Biochemist: What is the target?

Structural biologist: A peptidase C39-like domain-containing protein from Micromonosporaceae, possibly just one domain of it. The site combines helices, strands and loops, with hydrophobic patches among charged side chains.

Biochemist: The target sequence is MQGNKNNVEETAKEMGTTEAGPQSINDITPVLNKETGKNDAYRSVEISTPDADTKQTDTLRADIVKTVDDGRAVVANIAGTSVDTDGNAHSYEGGHYISVVGYRDNGNTVKIADSADPNTASYWISVEHLADWIATRGYATS

Our 66-residue minibinder starts as QVLSDEEKAKLIAKRYFEKLGISEEKQKEIYKRIEELAKNYNPYMIMILIFIKFPEEMAKEPAANQ

Computed backbone of the complex, before any changes:
């Protein structure tokens, strides 16, 4: 029986489910520190409010710029729908983890790598949209 | 046929390599890391760990029409 055709889409869909990932960013951060070595100090930052405010967004921008400049990525826990700079919507109703691997415009626009969306591979989103997408959850940054 | 955790992670990574134009040498390095991580992690965590270990490769733009 042929079982492997189009398996990338099936695998990506599985990765987009809530059960595929940990329940909180606090479960991710210890794994990041374990696997990146003693000198990589990931920490969790919460955005516990229903929406991100300017201070939380400014903190996220700075954390992304510093982490990416250090040759690392930020891991963000998001839920709901956000729209990228090309106008495409991305939705994860039950929550999901994405990685921030780049930035431009002084951290105002950030590059997302998402294992659940391999056909897009990566996309750019404003840091304000990302902060609101994280709201009620958090991110892991170094 | 059921894919192993290692095979699932490699399948996702391969699509990223094709889209981003990652060199064959770097692809081999990343595949070896996936194999190591698969001893302890499911494909979801494997890919998160790959993205944080190789962010410059994952941030590449594809070769554009110049």
């Amino acid at each position: 029986m042929q079982g492997n055709k189009n398996n990338v889409e099936e695998t990506a869909k599985e990765m987009g489910t809530t059960e595929a990932g940990p329940q909180s960013i606090n479960d991710i951060t210890p794994v990041l520190n374990k696997e990146t070595g003693k000198n990589d100090a990931y920490r969790s930052v919460e955005i516990s409010t229903p929406d991100a405010d300017t201070k939380q967004t400014d903190t996220l921008r700075a954390d992304i710029v510093k982490t990416v400049d250090d040759g690392r990525a930020v891991v963000a826990n998001i839920a709901g729908t956000s729209v990228d700079t090309d106008g495409n919507a991305h939705s994860y109703e039950g929550g999901h983890y994405i990685s921030v691997v780049g930035y431009r415009d002084n951290g105002n626009t950030v590059k997302i790598a998402d294992s659940a969306d391999p056909n897009t591979a990566s996309y750019w989103i404003s840091v304000e949209h990302l902060a609101d997408w994280i709201a009620t959850r958090g991110y892991a940054t170094s | 046929q059921v894919l192993s955790d290692e095979e699932k992670a490699k399948l996702i990574a391969k699509r990223y390599f094709e889209k981003l134009g990652i060199s064959e040498e770097k692809q081999k390095e990343i595949y070896k890391r996936i194999e190591e991580l698969a001893k302890n992690y499911n494909p979801y965590m494997i890919m998160i760990l790959i993205f944080i270990k190789f962010p410059e490769e994952m941030a590449k733009e594809p070769a554009a029409n110049q």

Structural biologist: Every structure and outcome here is predicted, and none is measured. Each mutant is compared with the template, the best design so far. Mutated residues are the binder's, and the partners they contact are the target's.

Biochemist: Take K19→R, I52→A and M58→F. Helical K19 meets target N119 and A121, I52 touches L32 and A73, and M58 touches V101.

Structural biologist: Predicted binding is greatly improved, and this becomes the template. R19 keeps a hydrogen bond to N119's backbone, A52 only grazes its surroundings, and F58's backbone bonds to S122. Alanine may relieve crowding, but no mutation can take sole credit.

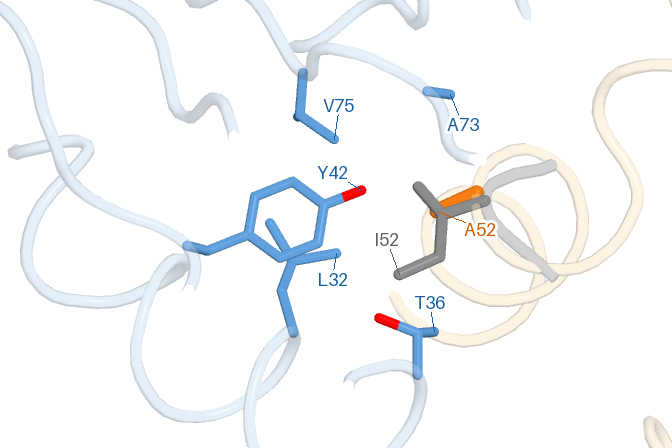
I52→A near target L32, T36 and A73, with the old side chain gray, the new orange and target residues blue. Only one of the repeated predictions is pictured each time, with dashes for its possible hydrogen bonds; the text follows the consensus of the predictions, so the two can differ.

Biochemist: What about L20→V, L37→F and P55→E? These rest against target A121, E35 and the G71/R72/V101 patch, respectively.

Structural biologist: The modelled interface deteriorates sharply. F37 still meets E35, but V20 and E55 lose their partners, and binder R33 loses its salt bridge to E35. Lost packing is a plausible cause.

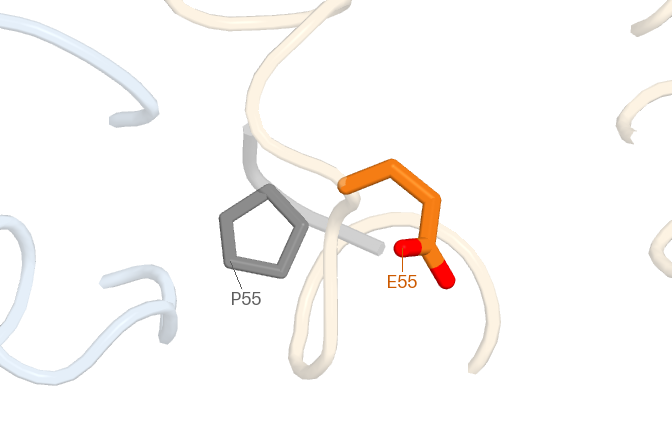
P55→E, with the old binder overlaid on the new pose and no target residue close enough to draw.

Biochemist: And I48→S with E61→M? In helix 3, I48 touches target V75 and Y97, while loop residue E61 pairs with K111 and hydrogen-bonds to W124.

Structural biologist: Predicted affinity is much lower, and the binder shifts. Both new residues make hydrogen bonds involving backbone, which apparently cannot replace hydrophobic contact with V75 and the salt bridge.

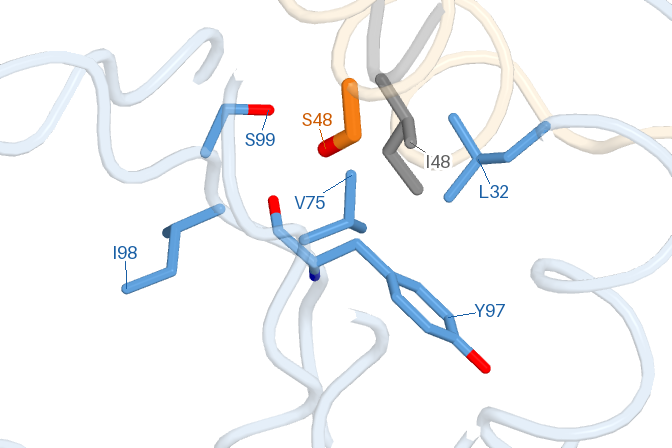
I48→S near target V75, Y97 and S99.

Biochemist: Consider I12→L, L37→V and E61→Y. Helix 1's I12 lies among target T11, A12, M15, S115 and P118. L37 meets E35, and E61 holds K111.

Structural biologist: Predicted binding is far weaker. L12 misses P118, V37 scarcely reaches E35, and Y61 has no stable partner. Both poorer fit and the missing charge pair may contribute.

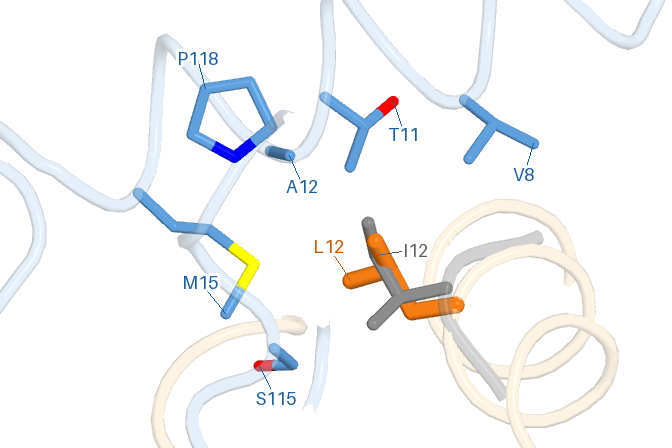
I12→L near target T11, M15 and P118.

Biochemist: What of Y16→F and G21→P? Y16 lies against target P118 and A121 and hydrogen-bonds to D114's backbone. G21, in a loop, has no lasting contact.

Structural biologist: The modelled interface improves, making this the template. F16 keeps the packing without the hydrogen bond, and P21 stays off the target. The contacts don't explain the gain, though proline may stiffen the loop.

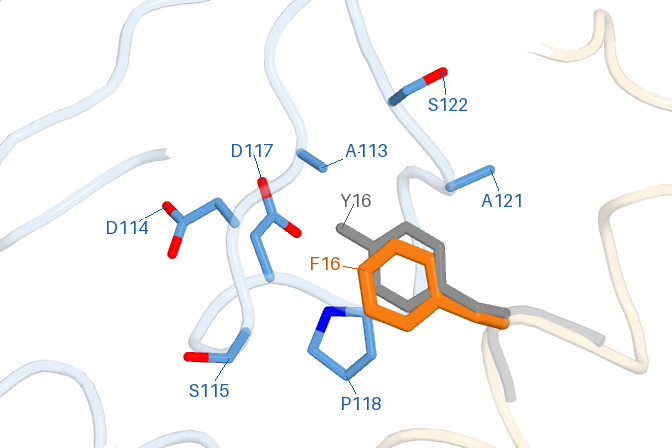
Y16→F near target D114, P118 and A121.

Biochemist: How about L3→F and I12→Y? L3 touches target N7, and I12 sits between M15 and P118.

Structural biologist: Predicted binding is greatly reduced. F3 only brushes N7. Y12 bonds to T11's backbone but loses S115 and P118, and binder K8 loses its salt bridge to E14. The rings probably fit poorly.

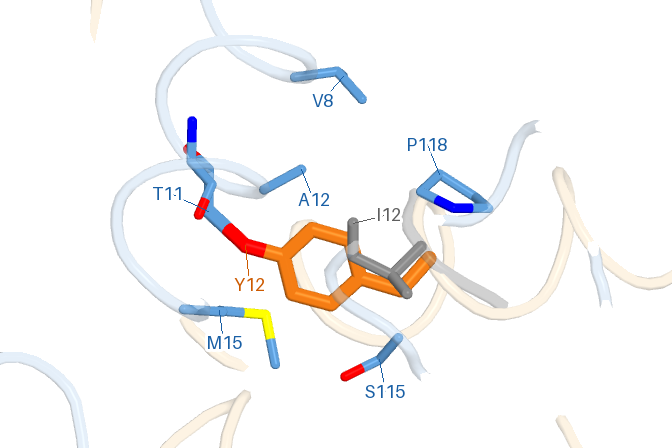
I12→Y near target T11, S115 and P118.

Biochemist: Suppose we combine F16→R, M47→F and I48→Y. F16 covers target P118 and A121, M47 meets M15 and S115, and I48 touches I28, V75 and Y97.

Structural biologist: Predicted affinity is far lower. No reliable binding arrangement emerges, so contacts cannot be read. Adding charge and bulk at packed positions may be the cause.

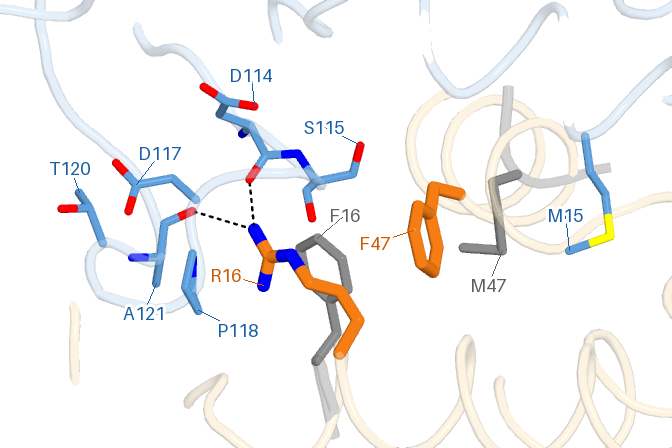
F16→R and M47→F near target M15, S115 and P118.

Biochemist: And K8→E with Y41→F? K8 touches target T11 and pairs with E14. Y41 lies against V31 and E35, hydrogen-bonding to the latter.

Structural biologist: Predicted binding is weaker. E8 disengages, plausibly repelled by E14, and binder L3 and L11 lose N7. F41 retains its packing but lacks the hydroxyl that bonded to E35.

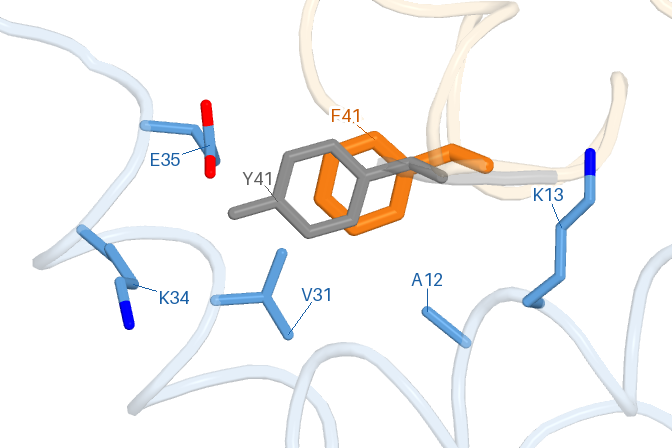
Y41→F near target V31, K34 and E35.

Biochemist: What about F51→Y and A52→H in helix 3? F51 rests on target S99, A113, D114 and S115, while A52 skims L32, T36 and Y42.

Structural biologist: The modelled interface deteriorates. Y51 hydrogen-bonds to S115, and H52 to T36 and Y42, but binder I12 loses P118. The new bonds may not repay the cost of burying larger, polar groups.

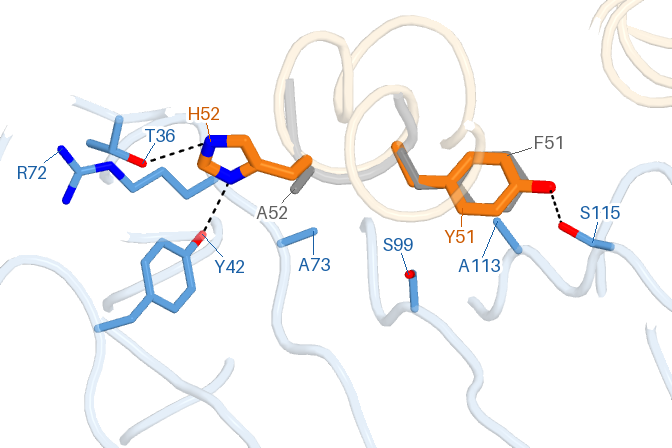
F51→Y and A52→H near target T36, Y42 and S115.

Biochemist: Take A59→V and K60→W. A59 touches target V101, and both hydrogen-bond to K111 through their backbones.

Structural biologist: Here predicted binding is much weaker. The backbone bonds survive, but V59 leans on K111 instead of V101, and W60 adds no contact. Extra bulk may disturb how this segment sits.

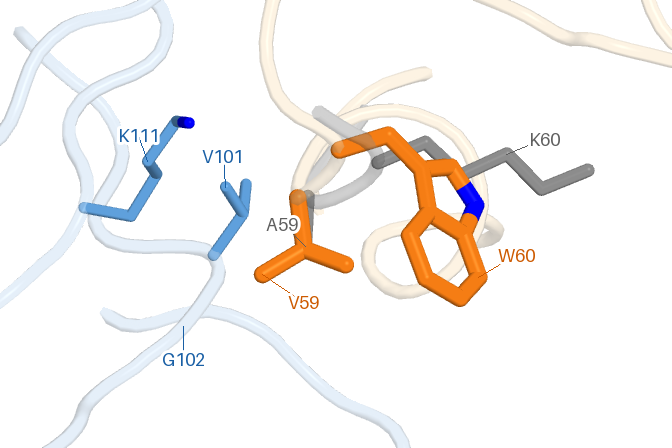
A59→V and K60→W near target V101, G102 and K111.

Biochemist: How do F16→Y, R33→I and F51→W fare? F16 covers target P118 and A121, helix 2's R33 pairs with E35, and F51 spans S99 and A113 through S115.

Structural biologist: Predicted affinity drops steeply. Y16 regains its bond to D114 and W51 additionally reaches V101, but I33 loses E35. The missing salt bridge is a suspect, as is tryptophan's size.

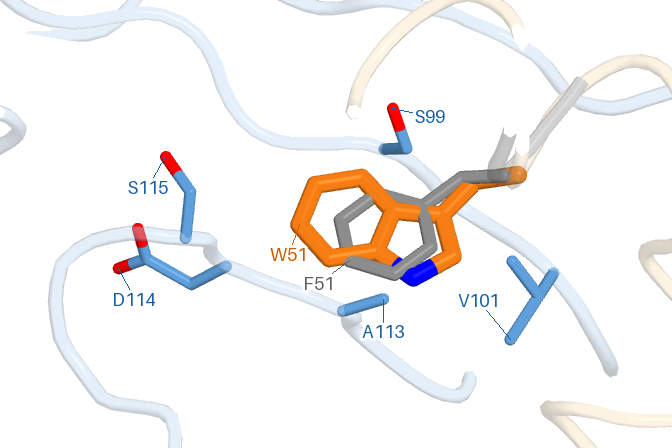
F51→W near target S99, V101 and A113.

Biochemist: And R19→K with Y44→E? R19 hydrogen-bonds to target N119. Y44, in helix 3, touches M15, A20 and G21 and bonds to H96 and Y97.

Structural biologist: Predicted binding is essentially unchanged, and the template stays. K19 still bonds to N119's backbone, while E44 keeps only M15. Tyrosine's many contacts may be worth less than they look.

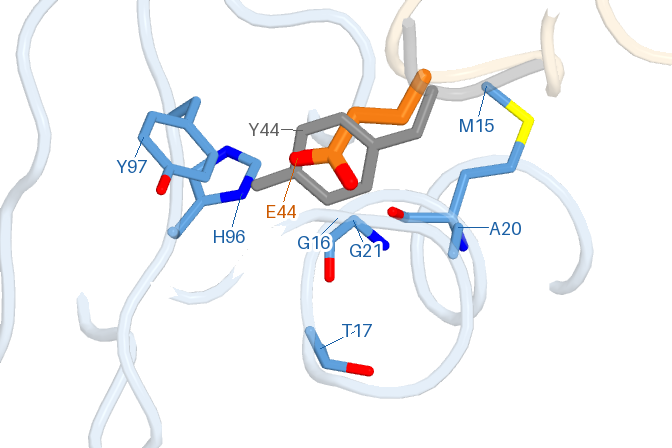
Y44→E near target M15, H96 and Y97.

Biochemist: Consider L11→A and R15→K in helix 1. L11 touches target N4, N7 and V8. R15 lies against V8 and P118, pairs with E9 and bonds to N119.

Structural biologist: Predicted binding is reduced. A11 hardly reaches V8, and K15 loses E9 and N119. Alanine is probably too short, and lysine lacks arginine's broad hydrogen-bonding head.

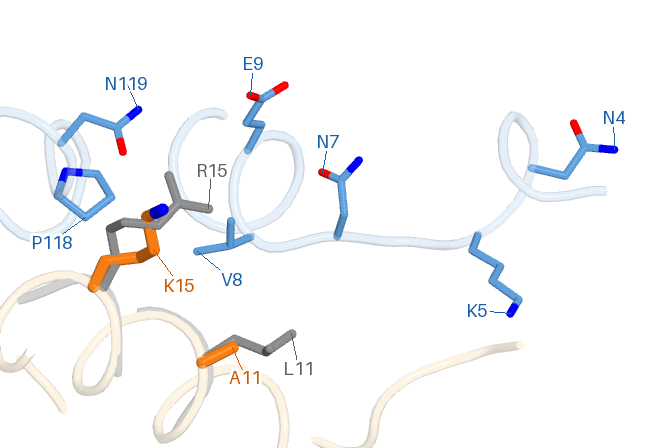
L11→A and R15→K near target V8, E9 and N119.

Biochemist: What about Y44→E with P55→A and A63→L? Y44 reaches from target M15 to Y97, P55 touches G71, R72 and V101, and A63 has no regular partner.

Structural biologist: Predicted affinity stays about level, so the template is kept. E44 bonds to H96, A55 meets R72, A73 and V101, and L63 remains free. A small side chain seems sufficient at 55.

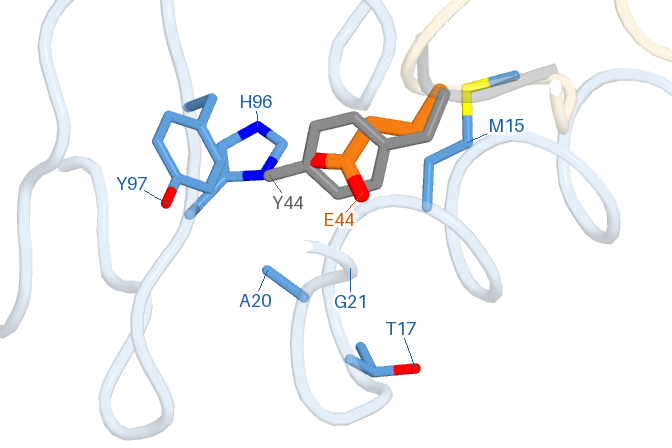
Y44→E near target A20, H96 and Y97.

Biochemist: And L20→M, Y44→H and F51→L? L20 touches target A121, Y44 bonds to H96 and Y97, and F51 spans S99 and A113 through S115.

Structural biologist: The modelled interface deteriorates badly. M20 and H44 make only glancing contact, and L51 loses D114 and S115. Since glutamate is tolerated at 44, losing tyrosine alone is an unlikely explanation.

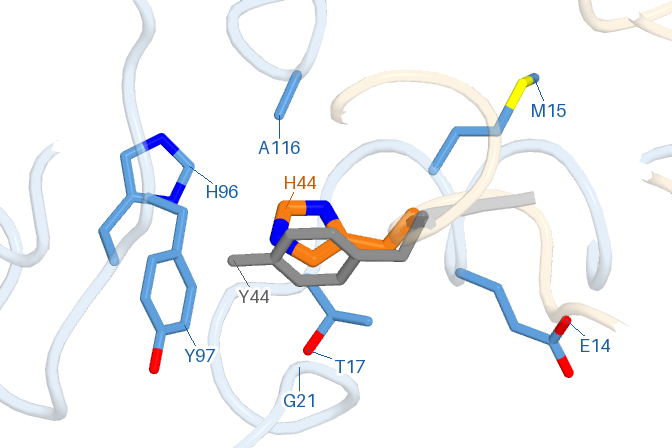
Y44→H near target M15, H96 and Y97.

Biochemist: Take L20→T, R33→Q and F58→L. L20 meets target A121, R33 pairs with E35, and F58 grazes V101, A113 and S122.

Structural biologist: Predicted binding is far weaker, with none of the replacements holding a contact. Threonine is shorter and more polar than leucine, and glutamine cannot form a salt bridge, so both may contribute.

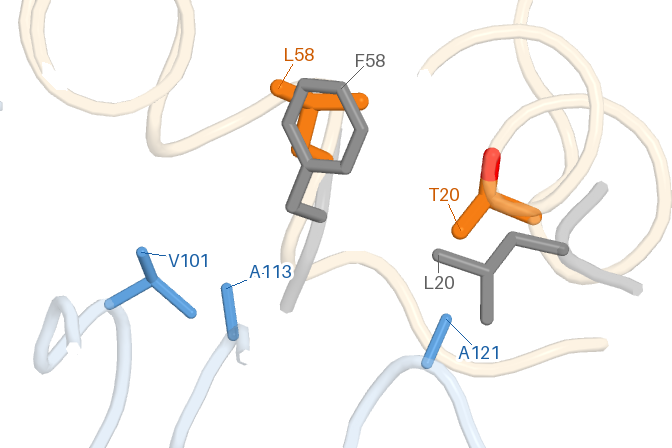
F58→L and L20→T near target V101, A113 and A121.

Biochemist: How about F51→Y with P55→W? F51 rests beside target S99 and S115, and P55 against G71, R72 and V101.

Structural biologist: Predicted affinity is much lower. Y51 bonds to S115, and W55 reaches V68 and bonds to G71's backbone, but binder M47 loses M15. The added bulk may unseat neighbouring residues.

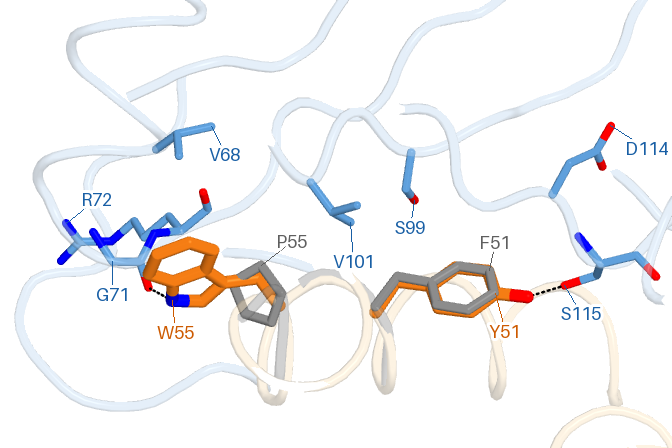
F51→Y and P55→W near target V68, G71 and S115.

Biochemist: And F16→Q with F51→L? F16 covers target P118 and A121, and F51 spans S99 and A113 through S115.

Structural biologist: Predicted binding is reduced. Q16 touches only S115, and L51 only S99 and A113. These surfaces seem to prefer aromatic rings.

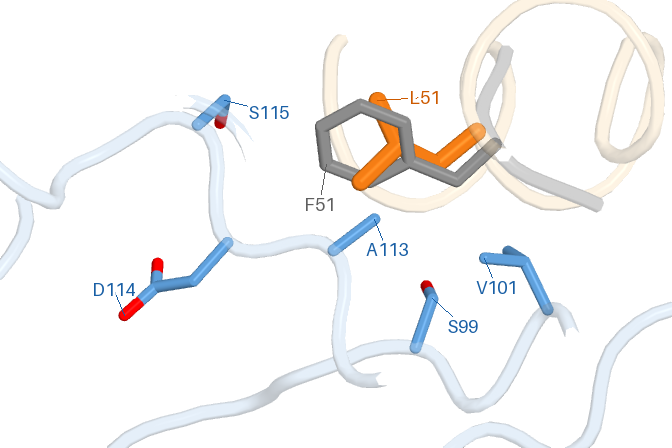
F51→L near target S99, A113 and D114.

Biochemist: Which design comes out best?

Structural biologist: The template carrying Y16→F, K19→R, G21→P, I52→A and M58→F. Its modelled interface is confident, and predicted binding is much stronger than at the start.

Its sequence is QVLSDEEKAKLIAKRFFERLPISEEKQKEIYKRIEELAKNYNPYMIMILIFAKFPEEFAKEPAANQ

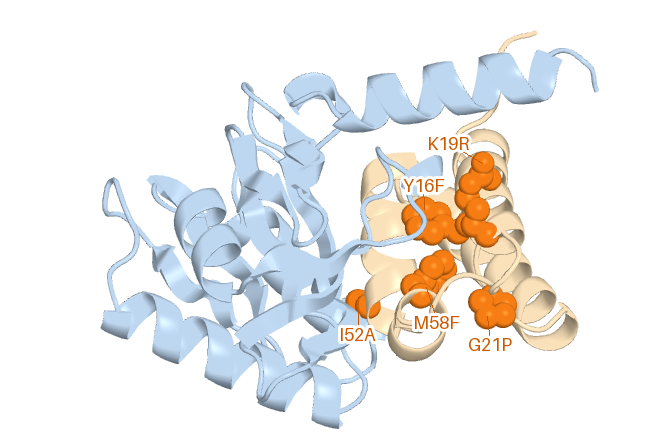
The final complex, with the target pale blue, the binder pale orange and changed side chains as orange spheres.

Biochemist: So what does this target want from a binder?

Structural biologist: The predictions favor well-fitted hydrophobic side chains: binder L11 against target V8, I12 and F16 around P118, L20 on A121, I48 against V75 and Y97, and F51 over S99 and A113. They also favor charge pairs, with binder K8, R15, R33 and E61 facing target E14, E9, E35 and K111.

Positions 52, 55 and 59 appear best kept small, whereas 44 tolerates glutamate and 19 lysine. Avoid breaking the salt bridges or trading snug packing for bulk and extra hydrogen bonds. Because the mutations come in groups, each individual preference remains an inference.